Interviewer: The target is an anti-sigma regulatory factor, a Ser/Thr protein kinase from Actinomycetospora: MTDAVEFARAVHPARADEAARMRHEARDWLAGLELDQDARERVLIAVSEAVENAVEHAYPGDAEGTVELTLWCEADSVNVRVTDHGTWSEGSAPAAPGSHAARGRGFVLMQRSVDSVAIRHTRTGTTVALRQQRGIEAG

The starting minibinder is: MLRLRLTRRQFEEFERFIDRLEARYGPEEAARILERILALRRPGEDSGDAIYRNMKKYLRRVERR

The predicted pose of the binder on its target:
């Protein structure tokens, strides 16, 4: 039976020093998996970007809140969900007309790094879901 | 960080359980509740089984108001 799911979850304040802790936790969790090295690096890049985006943008002004990191590994894929409960100001104030800083920054890097990225913005928060094939034979 | 090994079915039920806890108590208290549920694990019992065994009990508490 190979339906086991390795699962991890943490809740952190949405602050820059906590973003580093979340990256370390993700790296540590990924290191414990049988996972292709390129896949591990790709996931870590995407998770890091998602966490930094939430810390920087989810709670505008001096608002406080949390970022929730959920990670799970199935038979052939590694999955991450980064969730916040912030309102996100209307994007960062763009330097030039027509730029989509939130859409063109960060999210493009995530999309280039892993197999899929799904993003849902609602009035109650944002969820970024990442999925990457493990890149190994039966492990 | 909470770490578990679950069956696929347990994972799906667990995610719904987490959503309900967070809606009721917020994410920080939900995380503490999950840790308490795992503390109820018997020696040798799988963590996923411990959560599954106790999930319905806690869902009824959450929904009682």
């Amino acid at each position: 039976m190979t339906d086991a799911v390795e699962f991890a979850r943490a809740v952190h304040p949405a602050r820059a020093d906590e973003a580093a802790r979340m990256r370390h936790e993700a790296r540590d969790w990924l290191a414990g998996l049988e996972l292709d090295q390129d896949a591990r690096e790709r996931v870590l890049i995407a998770v890091s970007e998602a966490v930094e985006n939430a810390v920087e943008h989810a709670y505008p002004g001096d608002a406080e809140g949390t970022v929730e990191l959920t990670l799970w590994c199935e038979a052939d894929s590694v999955n991450v969900r980064v969730t916040d409960h912030g309102t996100w100001s209307e994007g960062s104030a763009p330097a030039a007309p027509g730029s989509h800083a939130a859409r063109g920054r960060g999210f493009v890097l995530m999309q280039r790094s892993v197999d899929s990225v799904a993003i849902r913005h609602t009035r109650t928060g944002t969820t970024v879901a990442l999925r990457q094939q493990r890149g190994i034979e039966a492990g | 960080m909470l770490r578990l090994r679950l069956t696929r079915r347990q994972f799906e039920e667990f995610e719904r359980f987490i959503d309900r806890l967070e809606a009721r108590y917020g994410p920080e208290e939900a995380a503490r509740i999950l840790e308490r549920i795992l503390a109820l694990r018997r020696p040798g019992e799988d963590s996923g089984d411990a959560i599954y065994r106790n999930m319905k009990k806690y869902l009824r508490r959450v929904e009682r108001r």

Where do they meet?

Designer: The binder's opening strand pairs with the target's strand through Val5, Phe7 and Arg9, and its first two helices lie across the adjoining sheet. All structures and outcomes here are computed, so any statement about binding is a prediction, not a measurement.

Interviewer: What happens with the binder mutations Met1 to Ala and Arg5 to Tyr?

Designer: The variant ranks far worse. Met1 sat against the target's Ala8, Ala10, Glu25 and Leu71, and Arg5 formed a salt bridge with its Glu6. Alanine lacks the reach and tyrosine the charge, but with no reliable placement predicted, either could be responsible.

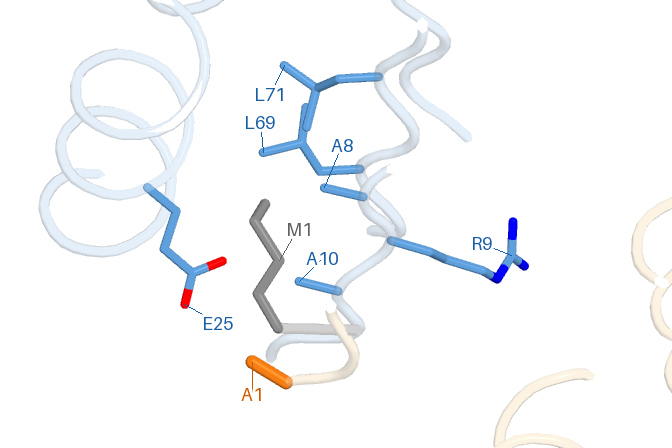
Met1 to Ala near target Ala8, Ala10, Glu25 and Leu71, with the old side chain gray, the new orange and target residues blue. Here and below, any dashes link polar atoms that lie close in one sampled model; the text goes by what most predictions agree on, which may be fewer bonds.

Interviewer: And Met1 to Phe, Leu2 to Phe and Arg3 to Leu?

Designer: Far worse too, with an uncertain binding position. Leucine cannot reproduce Arg3's salt bridge to the target's Asp28, and rigid phenylalanine may not fit where methionine did.

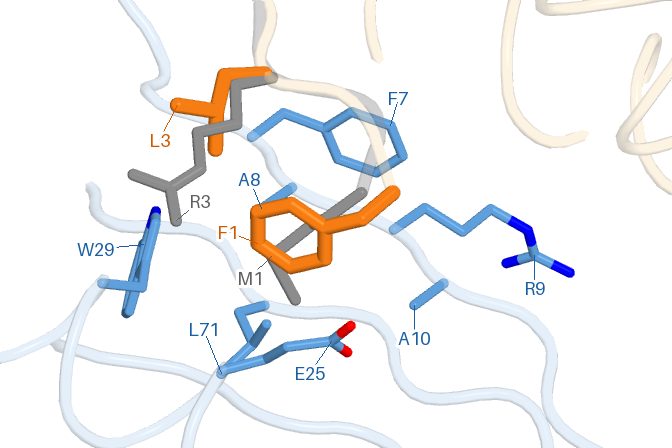
Met1 to Phe and Arg3 to Leu near target Ala8, Glu25 and Trp29.

Interviewer: What about Pro27 to Val with Glu28 to Trp?

Designer: The ranking is about the same. In the second helix, valine trades the target's Thr66 and His85 for Val11, while tryptophan spreads onto its Val11, His12 and Pro13. The wider contact brings no clear benefit.

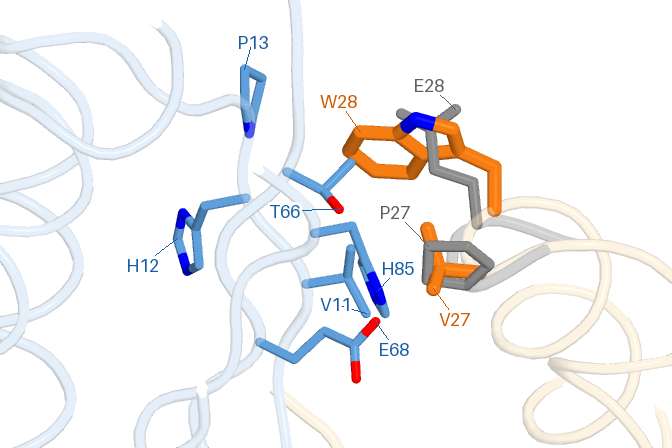
Pro27 to Val and Glu28 to Trp near target Val11, His12, Pro13 and Thr66.

Interviewer: Phe11 to His and Ala31 to Ser?

Designer: That ranks better and becomes the best design so far. Histidine keeps phenylalanine's place against the target's Val5, Phe7 and Trp72, and serine still touches its Val11. Both add polarity, but the unchanged contacts don't explain the gain.

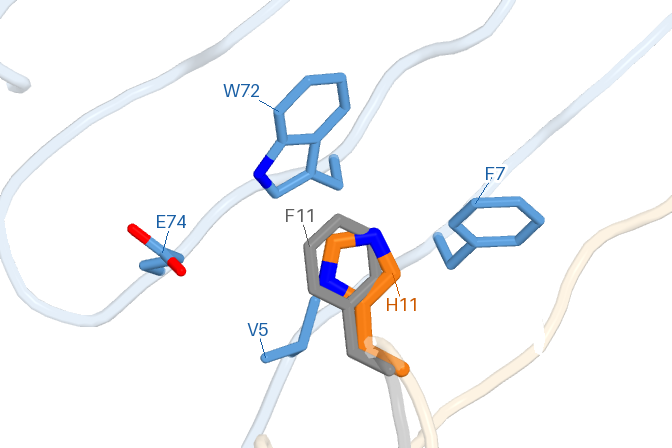
Phe11 to His beside target Val5, Phe7 and Trp72.

Interviewer: How does Arg8 to Thr fare?

Designer: It ranks about level. The hydrogen bond to the target's Asp3 runs through the backbone, so it survives without the arginine side chain.

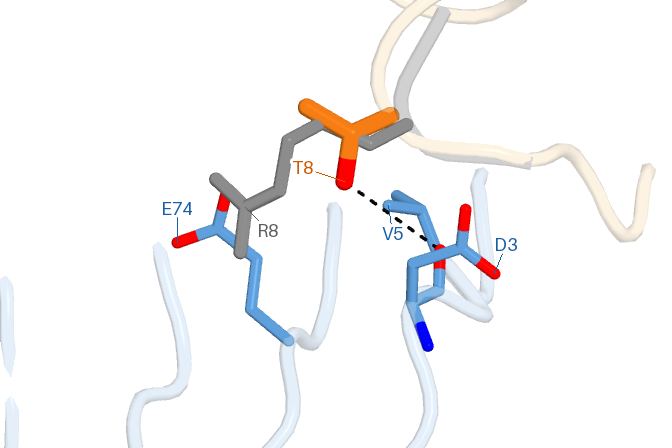
Arg8 to Thr near target Asp3, Val5 and Glu74.

Interviewer: Leu21 to Ala, Glu22 to Asn and Arg64 to Leu?

Designer: Together they rank worse. Asn22 gives up a salt bridge to the target's Arg9 but hydrogen-bonds to its Glu68, while the binder's Ser31 loses the target's Val11. Positions 21 and 64 make no lasting target contact, though shrinking Leu21 might loosen the binder's fold.

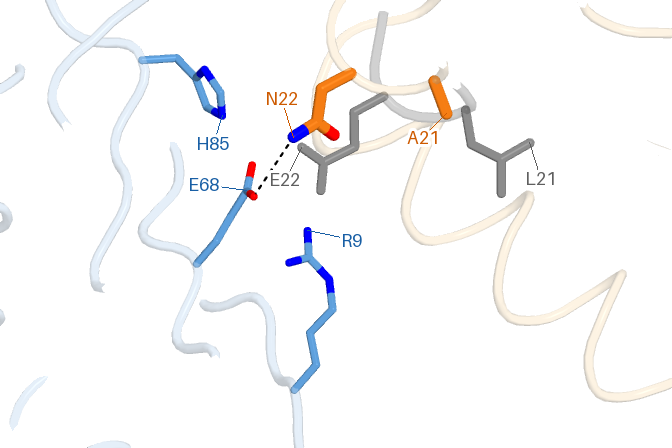
Glu22 to Asn and Leu21 to Ala, with target Arg9, Glu68 and His85.

Interviewer: Leu6 to Gln and Phe14 to Met?

Designer: This variant ranks far worse, and no dependable complex emerges. Both original residues rested on the target's Phe7. Polar glutamine plausibly suits that ring poorly, though the methionine may contribute.

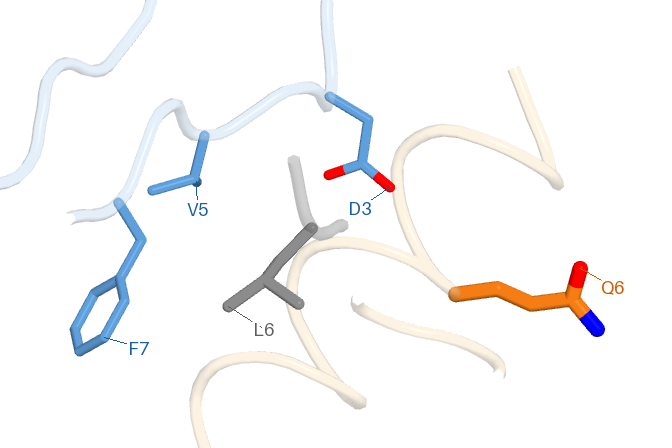
Leu6 to Gln, overlaid on the earlier design's pose, near target Val5 and Phe7.

Interviewer: What does Ala30 to Thr do?

Designer: It ranks better, giving a new best design so far. Alanine had no stable contact, and threonine only grazes the target's Arg9. However, the binder's Ser31 now leaves the target's Val11 to hydrogen-bond with Arg9, and Pro27 picks up that valine. The benefit may come from the second helix settling differently.

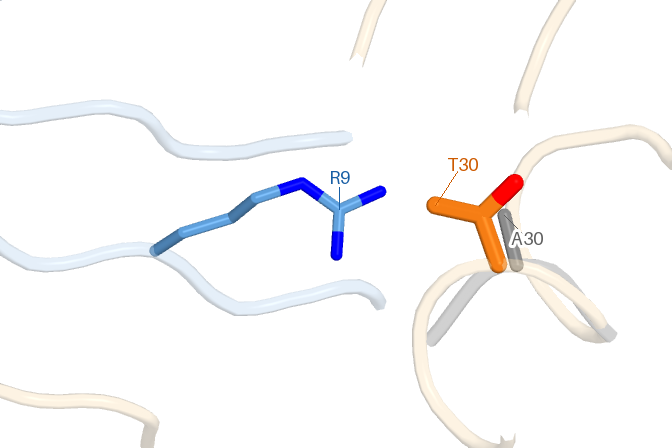
Ala30 to Thr beside target Arg9.

Interviewer: And Glu15 to Met?

Designer: Its rank hardly moves, so it isn't kept. A salt bridge to the target's Arg81 gives way to nonpolar contact with its Phe7, Thr70 and Trp72, apparently an even trade.

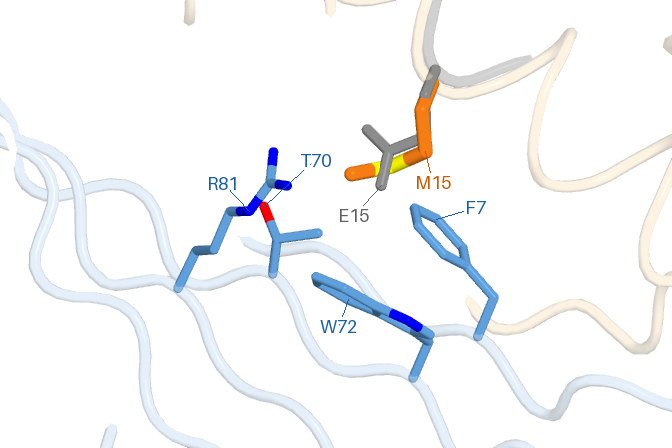
Glu15 to Met among target Phe7, Thr70, Trp72 and Arg81.

Interviewer: Leu2 to Ile with His11 to Ser?

Designer: The pair ranks far worse. Ile2 preserves the backbone bond to the target's Arg9, but Ser11 loses its Phe7 and Trp72 and only brushes Val5. I suspect the missing ring, although that mutation isn't isolated.

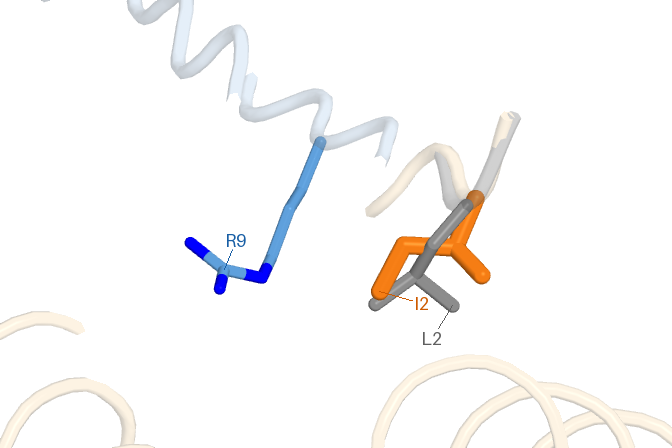
Leu2 to Ile beside target Arg9.

Interviewer: Tyr58 to Phe?

Designer: There's no real change in rank. Neither version of this third-helix residue engages the target.

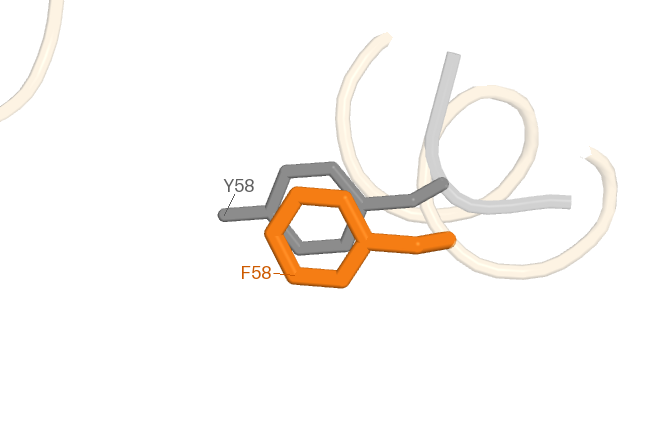
Tyr58 to Phe, with no target residue close enough to draw.

Interviewer: What about Phe14 to Leu, Glu15 to Met and Glu22 to Asn?

Designer: The combination ranks better, and all three carry forward. Leu14 stays on the target's Phe7, and Met15 covers its Phe7, Thr70 and Trp72. Asn22 replaces a like-charge encounter with the target's Glu68 with a hydrogen bond, and the binder's Thr30 settles against Arg9. Met15 alone was neutral and Asn22 appeared in a worse variant, so no single mutation earns the credit.

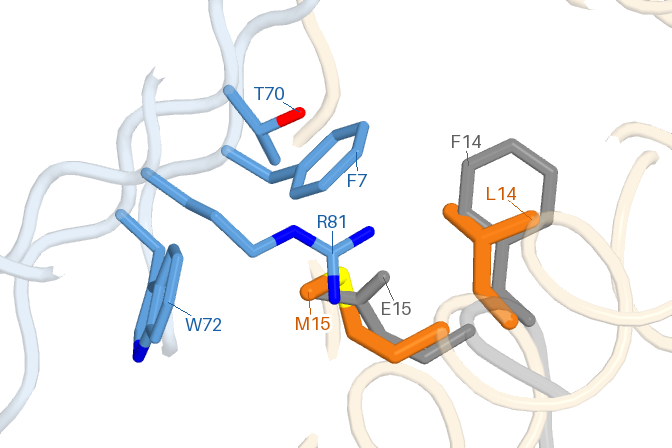
Glu15 to Met and Phe14 to Leu near target Phe7, Thr70 and Trp72.

Interviewer: Phe17 to Ala, Leu59 to Met and Glu63 to Gly?

Designer: They rank much like the best design so far. None holds a target contact before or after, and a salt bridge appearing between the binder's Arg3 and the target's Asp28 brings no evident gain.

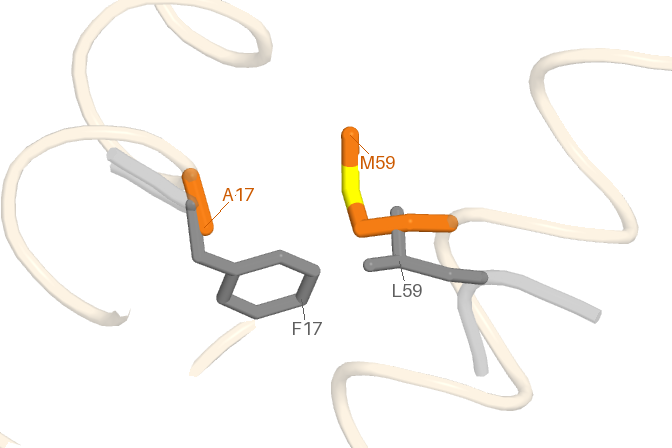
Phe17 to Ala and Leu59 to Met, with no target residue close enough to draw.

Interviewer: Asp19 to Glu and Arg64 to Met?

Designer: About the same rank. Asp19 has a salt bridge to the target's Arg81 that the longer glutamate doesn't sustain. Position 64 stays out of the interface.

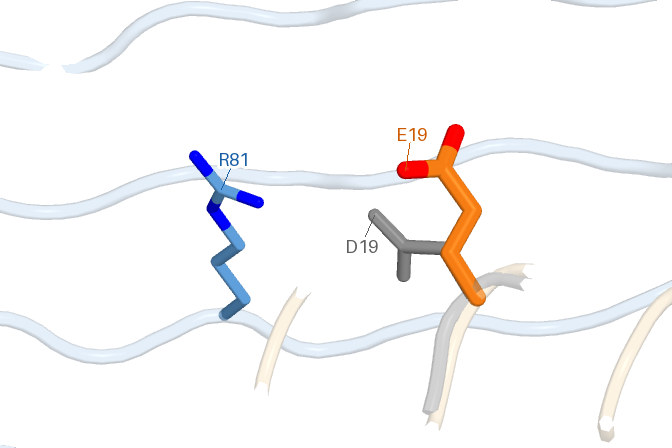
Asp19 to Glu near target Arg81.

Interviewer: Leu2 to Tyr, Arg3 to Lys and Arg5 to Ile?

Designer: That ranks far worse. Tyr2 leans onto the target's Arg9, while the binder's Pro27, Thr30 and Ser31 all lose it, perhaps crowded out. Lys3 also leaves the target's Trp29, and Ile5 forfeits the salt bridge to its Glu6.

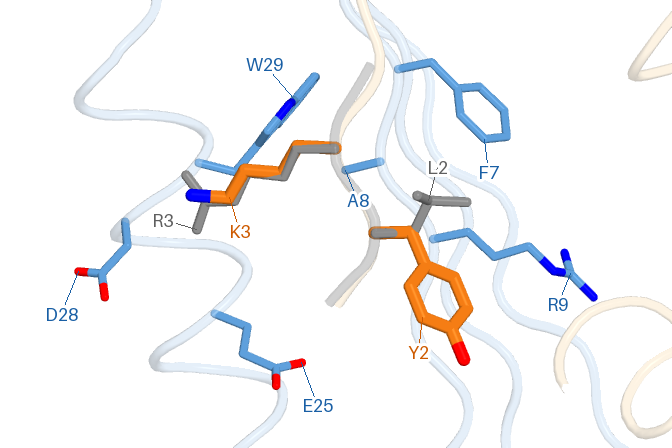
Arg3 to Lys and Leu2 to Tyr near target Arg9, Asp28 and Trp29.

Interviewer: Asp19 to Glu with Arg65 to Ala?

Designer: The ranking holds steady. The bridge to the target's Arg81 goes again, and the binder's Arg5 slips off the target's Ala4. The terminal residue has no lasting contact either way.

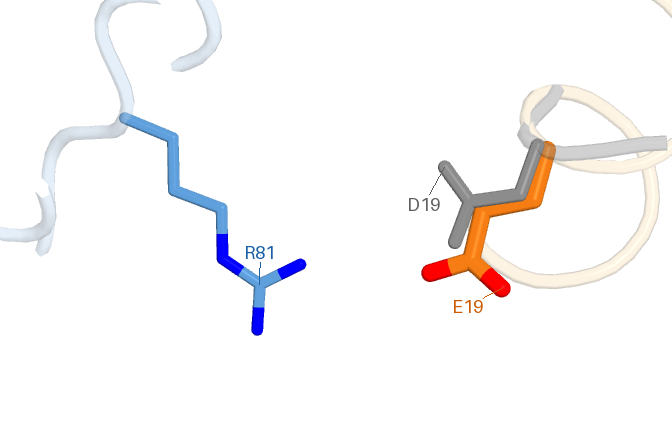
Asp19 to Glu, shown with target Arg81.

Interviewer: And Asp19 to Glu alone?

Designer: Again it ranks about level, suggesting that the lost bridge to the target's Arg81 adds little.

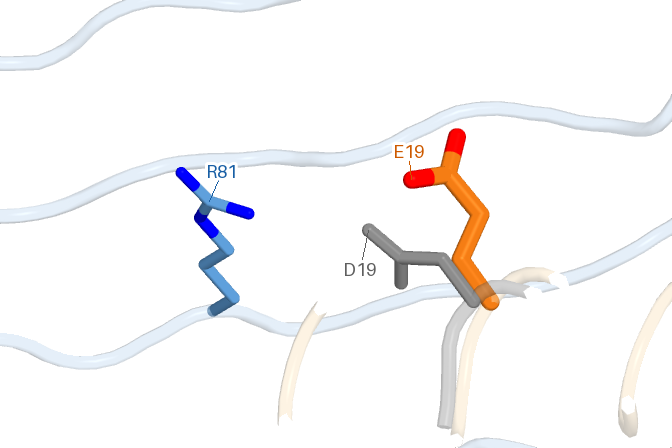
The Asp19 to Glu mutation beside target Arg81.

Interviewer: Arg3 to Lys, Leu6 to Phe and Met15 to Asp?

Designer: The variant ranks far worse. Phe6 keeps leucine's contacts, but Asp15 abandons the target's aromatic patch for its Arg81, and Lys3 loses its Trp29. Since glutamate was tolerated at 15, I suspect the loss of arginine's flat, stacking tip at 3, though the mutations can't be separated.

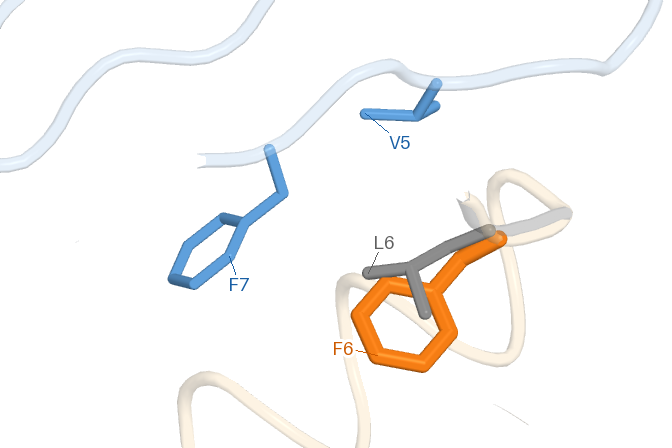
Leu6 to Phe beside target Val5 and Phe7.

Interviewer: Which design is best overall?

Designer: The one carrying His11, Leu14, Met15, Asn22, Thr30 and Ser31. It ranks far better than the start, with a confidently predicted interface: MLRLRLTRRQHEELMRFIDRLNARYGPEETSRILERILALRRPGEDSGDAIYRNMKKYLRRVERR

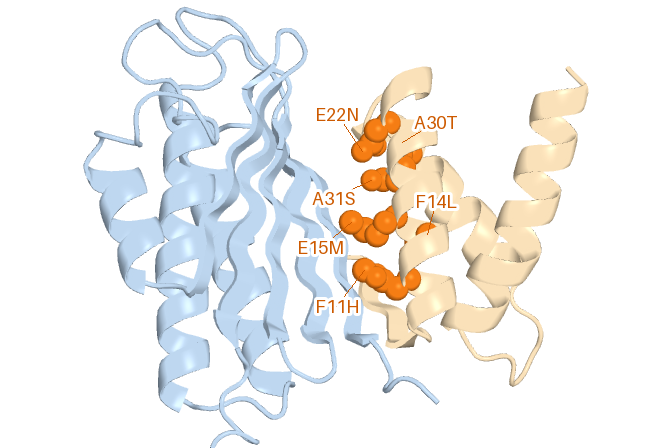
The final complex, with the target pale blue, the binder pale orange and the changed side chains as orange spheres.

Interviewer: So what does this target want from a binder?

Designer: The predictions favor a strand paired through binder positions 2, 4 and 6, with Met1 reaching toward the target's Glu25, Arg3 on its Trp29 and Arg5 meeting its Glu6. Around the target's Phe7 and Trp72, they favor a ring at binder position 11 and nonpolar side chains at 4, 6, 14 and 15. Near its Arg9 and Glu68, they favor small, uncharged polar residues at 22, 30 and 31.

The third helix and the bridges to the target's Arg81 seem to matter little. Avoid shrinking position 11 or rewriting the opening strand: every variant altering that strand ranks far worse, although each contains several mutations.